Interviewer: What is the target, and where does the binder sit?

Designer: It is a bacterial ferrous iron transporter FeoA-like domain-containing protein. The binder, a nanobody, lies along its N-terminal strand and across a neighbouring surface of strands and loops that mixes hydrophobic and charged residues. All structures and binding effects here are predicted by computation rather than measured.

Interviewer: The target sequence is: MSKFAAAVRSLADLIPGQRARVAAVSGPAASRNRLLEMGLTRGTVIELIRVAPLGDPIELELRGYRLSVRRAEAANVSIESA

The starting nanobody, our first reference, is: EVQLVESGGGLVQPGGSLRLSCAASDYTGTPYWMGWYRQAPGKGREFVAAIRSDGRTYYADSVKGRFTISRDNSKNTVYLQMNSLRAEDTAVYYCAAALGRYSTVIYWGQGTQVTVSS

A model of the two together, with the target as the first chain:
């Protein structure tokens, strides 16, 4: 019996309790700069804490504080492969 | 390659209880993350609950206070105790696991049906 596995490619694909390291932030310069200013910089360890009832926004923990982002923003934040 | 086998689903009346189990086999380590998702007909897969190897737990708001997740690391088994069941809890429940702390791969079970109906 085969099993299936799914890859997590961006911050938007994380599941509650999962940790990841930020690899890169893409997208338009203004959006990218805002994400970097919020602390989503390369190498930062983040954890997904909660997803709001409608699936958006998502609540992250990083550097000892909590941050809410929308999934569209999170999709522009790639994570390092293990 | 790790395999996840769910059990414990069934038909139950509103207000009733069920306990789901999921055993991870073909894996000699302790999965860092184990948890449950569910999928109702015509809807996307929804997070339900998760537990890390250190015992920390996470719950969807819709189940908090009614469902309890636990694990037995000696058996690589996760349990979901579901109390005060409602019609909207009707779904296929999928076990999921991530093996390492920073694993980018999620393993999924085949699913077990839970039906809450009067």
């Amino acid at each position: 019996m085969s099993k299936f596995a799914a890859a997590v490619r961006s911050l938007a694909d994380l599941i509650p309790g999962q940790r990841a390291r930020v690899a890169a932030v893409s997208g338009p310069a203004a959006s990218r700069n805002r994400l970097l200013e919020m602390g989503l910089t390369r190498g930062t360890v983040i954890e997904l804490i909660r997803v709001a009832p409608l699936g958006d926004p998502i609540e992250l923990e990083l550097r000892g504080y909590r941050l809410s982002v929308r999934r569209a923003e999170a999709a522009n934040v790639s994570i390092e492969s293990a | 390659e790790v395999q996840l086998v769910e059990s414990g689903g069934g038909l139950v009346q509103p207000g009733g209880s069920l306990r789901l189990s999921c055993a991870a086999s073909d894996y000699t380590g302790t999965p860092y993350w184990m948890g449950w998702y569910r999928q109702a007909p015509g809807k996307g897969r929804e997070f339900v609950a998760a537990i890390r190897s250190d015992g920390r737990t996470y719950y969807a708001d819709s189940v908090k206070g009614r469902f309890t997740i636990s694990r037995d690391n000696s058996k690589n088994t996760v349990y979901l105790q579901m109390n005060s069941l409602r019609a909207e809890d009707t779904a296929v429940y999928y076990c999921a696991a991530a093996l390492g702390r920073y694993s980018t791969v999620i393993y999924w079970g085949q699913g077990t049906q839970v039906t809450v109906s009067s």

Numbering is sequential along each chain, with no antibody scheme. What does R52→Y do in the binder's CDR2?

Designer: Predicted affinity is lower, so R52 stays. The arginine packs against target G17 and forms a salt bridge with target E47, despite lying near the positive R19. The mutant has no reliable pose, but losing that charge pair is a plausible cause.

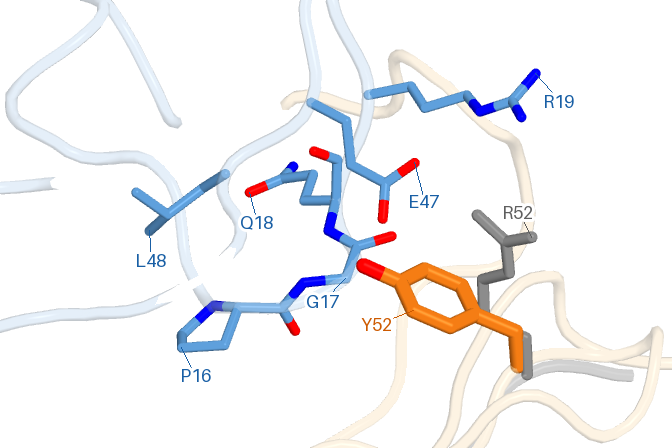
R52→Y overlaid on the reference pose near target G17, R19 and E47, with the old side chain gray, the new one orange and target residues blue. The close-ups each come from a single predicted structure, whose polar contacts are dashed; only those that persist from model to model count as bonds in the text.

Interviewer: What about R101→E, in CDR3?

Designer: It is predicted to boost binding, and this mutant becomes the reference. R101 puts a positive charge beside target R19, whereas glutamate rests against R19 and forms a salt bridge. The reversal appears to turn repulsion into attraction.

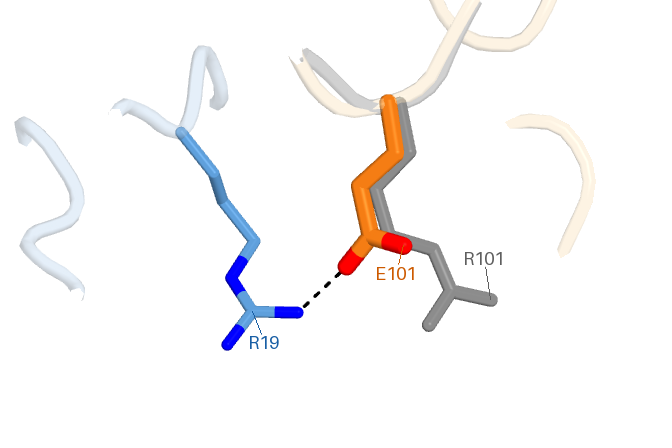
R101→E beside target R19.

Interviewer: How do Y102→H and Y107→A fare together in CDR3?

Designer: Predicted affinity is far lower, and neither is kept. Y102 covers target R19, A20, R21 and V45, while Y107 lies against target A5. Both substitutions probably reduce packing, but the mutant cannot be placed confidently, and their effects cannot be separated.

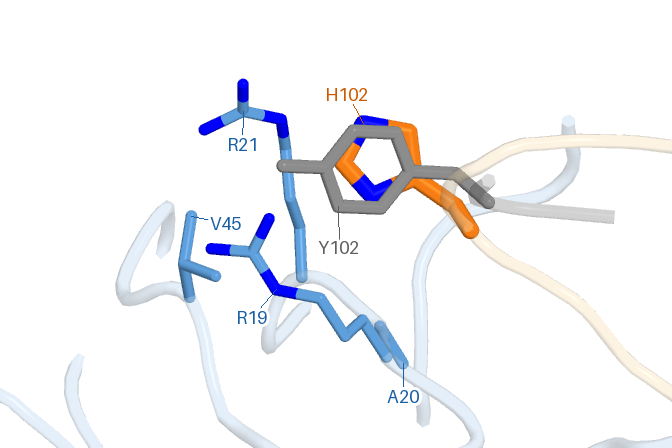
Y102→H overlaid on the reference pose, with target R19, A20, R21 and V45.

Interviewer: And I106→Y, also in CDR3?

Designer: Predicted binding is about the same, so isoleucine stays. Both residues make a backbone-to-backbone hydrogen bond with target A6 and contact V8 and I15. Tyrosine also reaches target Q18, while binder Q3 loses its contact with target S2. The shared contacts may matter more than side-chain size.

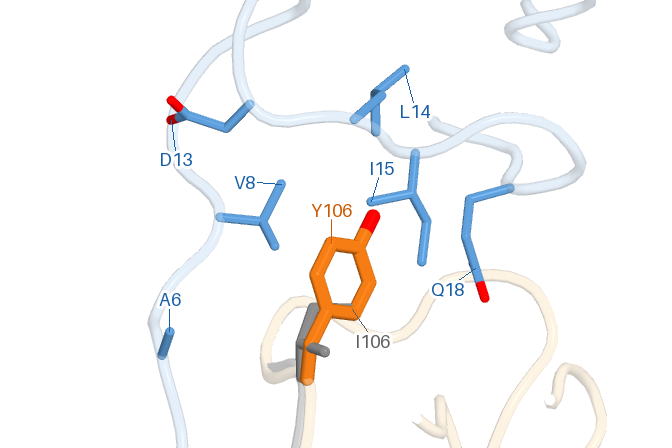
I106→Y among target A6, V8, I15 and Q18.

Interviewer: What happens with Y102→N?

Designer: It is predicted to diminish binding sharply and is dropped. No dependable pose emerges. Asparagine is short and polar, so it probably cannot replace the ring's broad contact with target V45 and the stretch from R19 to R21.

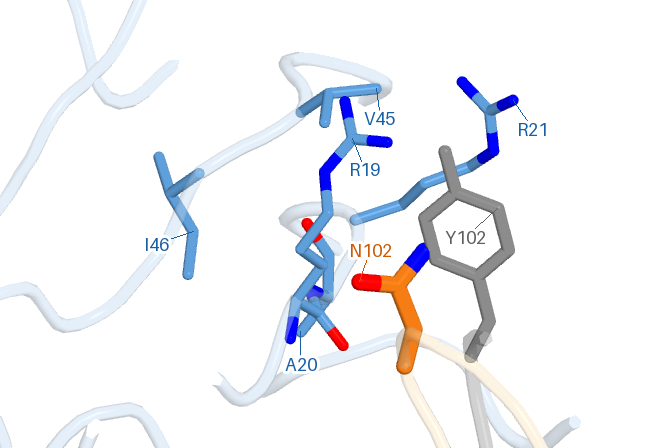
Y102→N superimposed on the reference pose near target R19, A20, R21 and V45.

Interviewer: Back in CDR2, what does R52→Q do?

Designer: Predicted affinity is much lower, so arginine remains. Glutamine can form hydrogen bonds but cannot reproduce the salt bridge to target E47. The mutant's placement is uncertain, though two neutral replacements now suggest that the positive charge matters.

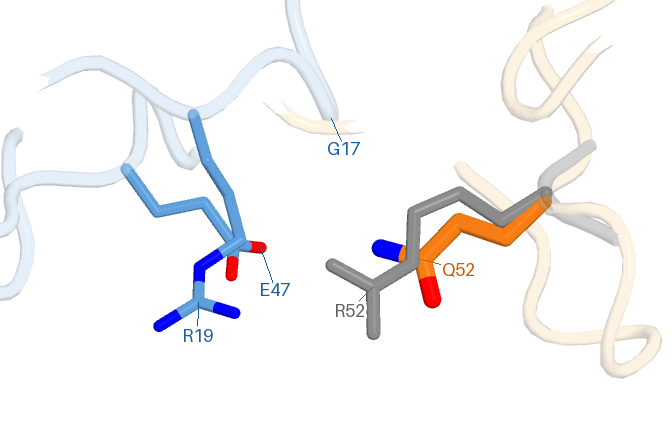
R52→Q overlaid on the reference pose, with target G17, R19 and E47.

Interviewer: How does Y102→M compare?

Designer: Predicted affinity is essentially unchanged, and the reference keeps tyrosine. Methionine still packs against target R19, A20 and V45, although the contact with R21 goes, as does binder Q3's with target S2. A long hydrophobic side chain seems able to stand in for the ring.

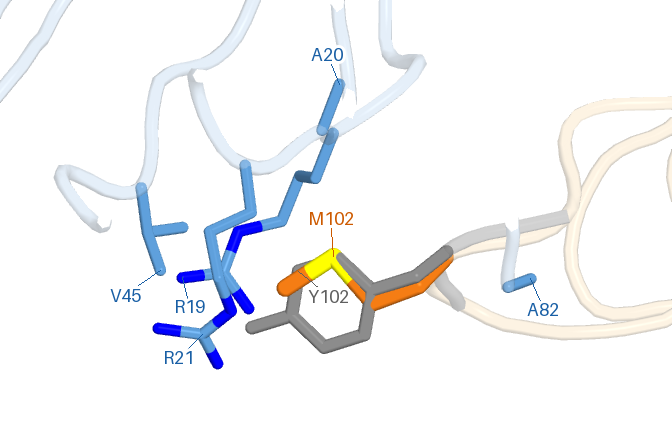
Y102→M beside target R19, A20, R21 and V45.

Interviewer: What about Y58→L, in CDR2?

Designer: This mutant is predicted to bind far more weakly and is set aside. Y58 lies over target P16 and G17 and hydrogen-bonds to E47. Leucine has neither the flat ring nor the hydroxyl, and without a trustworthy pose, either loss could be responsible.

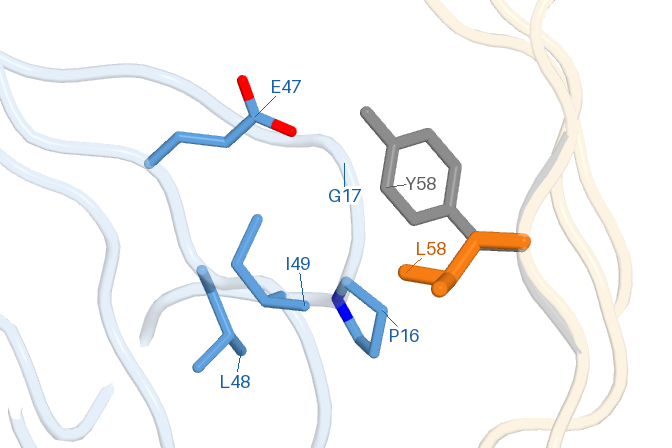
Y58→L superimposed on the reference pose near target P16, G17 and E47.

Interviewer: And Y32→L in CDR1, combined with Y102→Q?

Designer: The pair is predicted to diminish binding greatly, so both tyrosines stay. Y32 only grazes target G17 and R19, while Y102 packs extensively. Polar glutamine may suit that patch less well than methionine does, but the mutant has no clear pose, and either substitution could account for the drop.

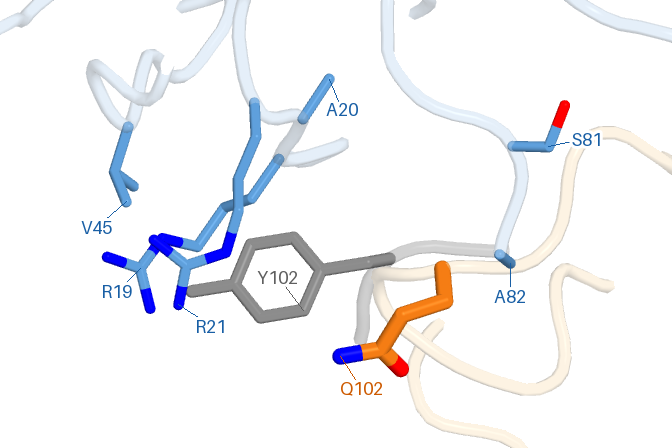
Y102→Q overlaid on the reference pose, with target R19, A20, R21 and V45.

Interviewer: What does V105→S do in CDR3?

Designer: Predicted affinity is far lower, and serine is rejected. Valine only brushes target A5 and A6, and the mutant cannot be positioned reliably, so contacts do not explain so large an effect. Perhaps a branched hydrophobic residue helps hold CDR3 extended along the target strand.

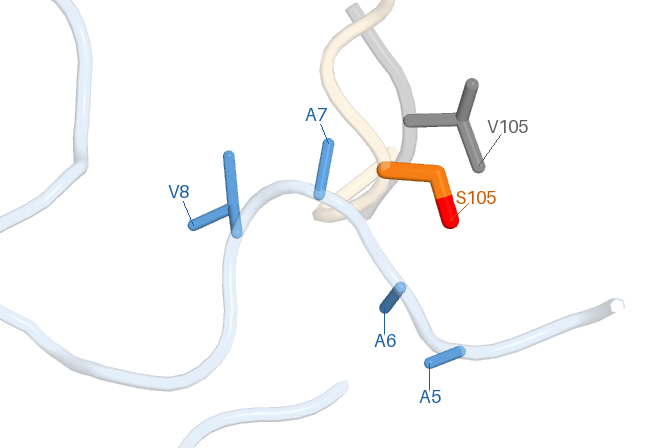
V105→S alongside target A5, A6, A7 and V8.

Interviewer: How do A98→V and V105→I fare together in CDR3?

Designer: They are predicted to boost binding greatly, and both join E101 in the reference. A98 has no steady target contact, whereas valine lightly touches I15 and Q18. I105 packs against target M1 and A7, going beyond valine's glancing contacts. Binder T104 and Q110 also gain contacts with target I79 and F4 respectively, while binder Q3 loses target S2. Fuller hydrophobic packing is a likely reason, though neither substitution can take the credit alone.

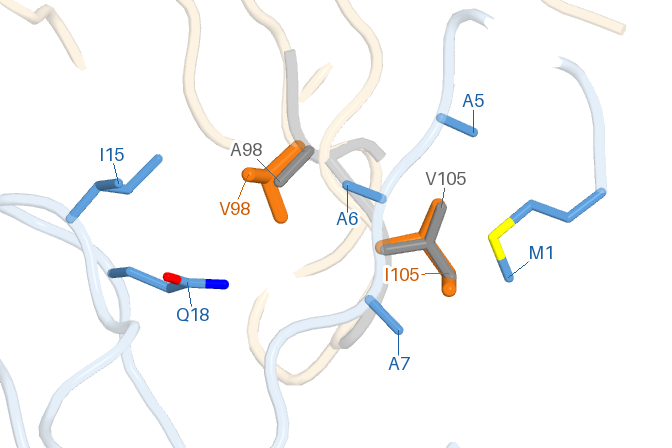
A98→V and V105→I with target M1, A5, A7, I15 and Q18.

Interviewer: What about Y32→L by itself?

Designer: Predicted affinity is much lower, so Y32 stays. Leucine loses the light touch on target G17 and R19, and other contacts shift. Binder R52 gives up its salt bridge with target E47 for contacts with G17 and R19, and binder R56 comes near the like-charged R19. Binder E101 and I105 lose packing against target R19 and M1 respectively. The tyrosine may help organize its neighbours.

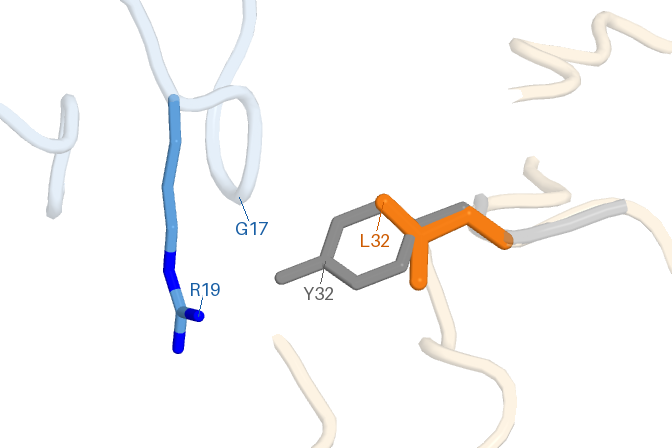
Y32→L near target G17 and R19.

Interviewer: And Y102→T with S103→G, in CDR3?

Designer: Together they are predicted to diminish binding, and neither is carried forward. Threonine only skims target R19, A20 and A82, although binder Y32 now packs against R19. Glycine preserves the backbone hydrogen bond to target Q18. Lost packing at 102 is a plausible cause, but glycine's flexibility could contribute.

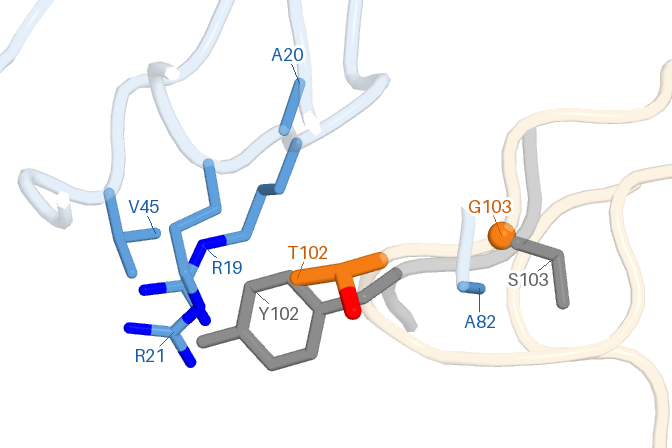
Y102→T and S103→G with target R19, A20, R21, V45 and A82.

Interviewer: What happens with W33→L, in CDR1?

Designer: Predicted affinity is higher, making this mutant the reference. Leucine gives up tryptophan's hydrogen bond to the backbone of target P16, but keeps the packing against I15 and G17 and adds Q18. Binder Y58, V98 and I105 also gain packing against target I49, Q18 and A5 respectively. The smaller side chain may let the surfaces settle closer together.

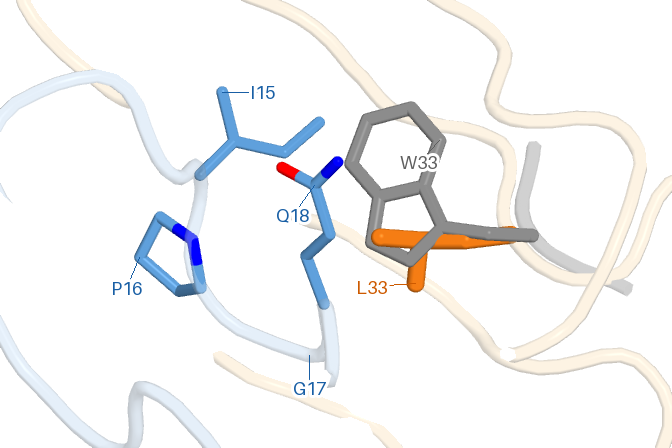
W33→L beside target I15, P16, G17 and Q18.

Interviewer: How does Y58→D compare?

Designer: A large fall in affinity is predicted, so tyrosine remains. Aspartate holds no steady contact, losing the packing against target P16, G17 and I49 and the hydrogen bond to E47, which may also repel it. Binder R56 is no longer close to the like-charged target R66, but that apparently does not compensate.

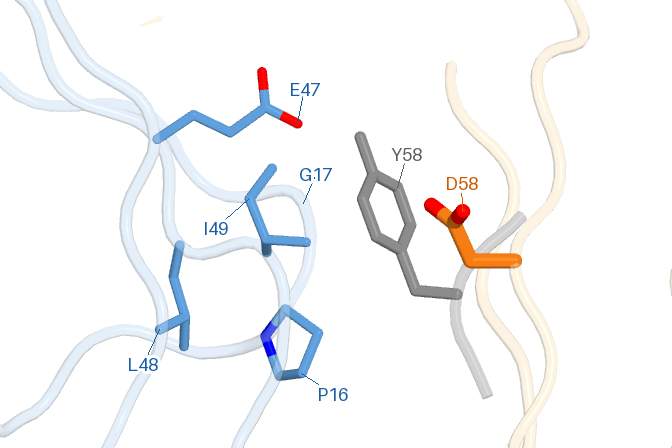
Y58→D near target P16, G17, E47 and I49.

Interviewer: What does S103→F do?

Designer: It leaves predicted binding about level, and serine stays. The backbone hydrogen bond to target Q18 persists, and the ring adds a contact with target A82 without evident benefit. This position seems to work mainly through its backbone.

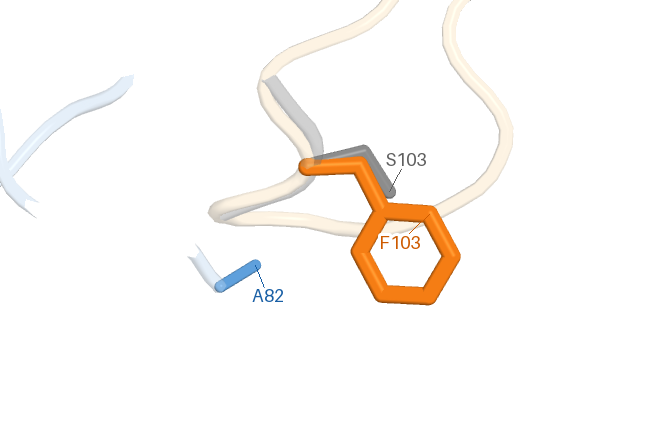
S103→F beside target A82.

Interviewer: Which design comes out best overall?

Designer: The one carrying W33→L, A98→V, R101→E and V105→I. Its predicted affinity is far higher than the starting nanobody's, and its interface is modelled with confidence.

Its sequence is: EVQLVESGGGLVQPGGSLRLSCAASDYTGTPYLMGWYRQAPGKGREFVAAIRSDGRTYYADSVKGRFTISRDNSKNTVYLQMNSLRAEDTAVYYCAAVLGEYSTIIYWGQGTQVTVSS

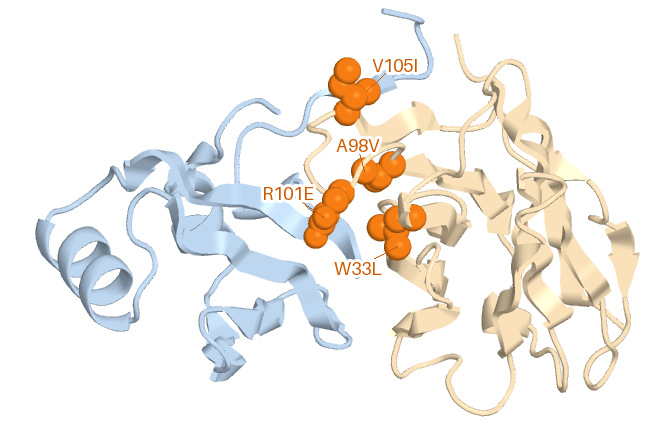
The whole final complex, with the target pale blue, the binder pale orange and side chains that differ from the start as orange spheres.

Interviewer: So what does this target want from a binder?

Designer: The predictions favor backbone pairing along its N-terminal segment, with binder T104, I106 and W108 bonding to target V8, A6 and F4. Around that, they favor fitted hydrophobic side chains: leucine at binder position 33, and valine at 98 together with isoleucine at 105. Position 102 suits a large residue with ample nonpolar surface, tyrosine or methionine, while extra aromatic bulk at 103 or 106 brings no clear gain.

They also favor complementary charges, with binder E101 facing target R19 and binder R52 facing target E47, and tyrosines at binder positions 32 and 58. They argue against neutralizing 52, placing a positive charge at 101, or putting small polar residues at 102 or 105. Even a residue that only brushes the target, like binder Y32, can be costly to replace in these predictions.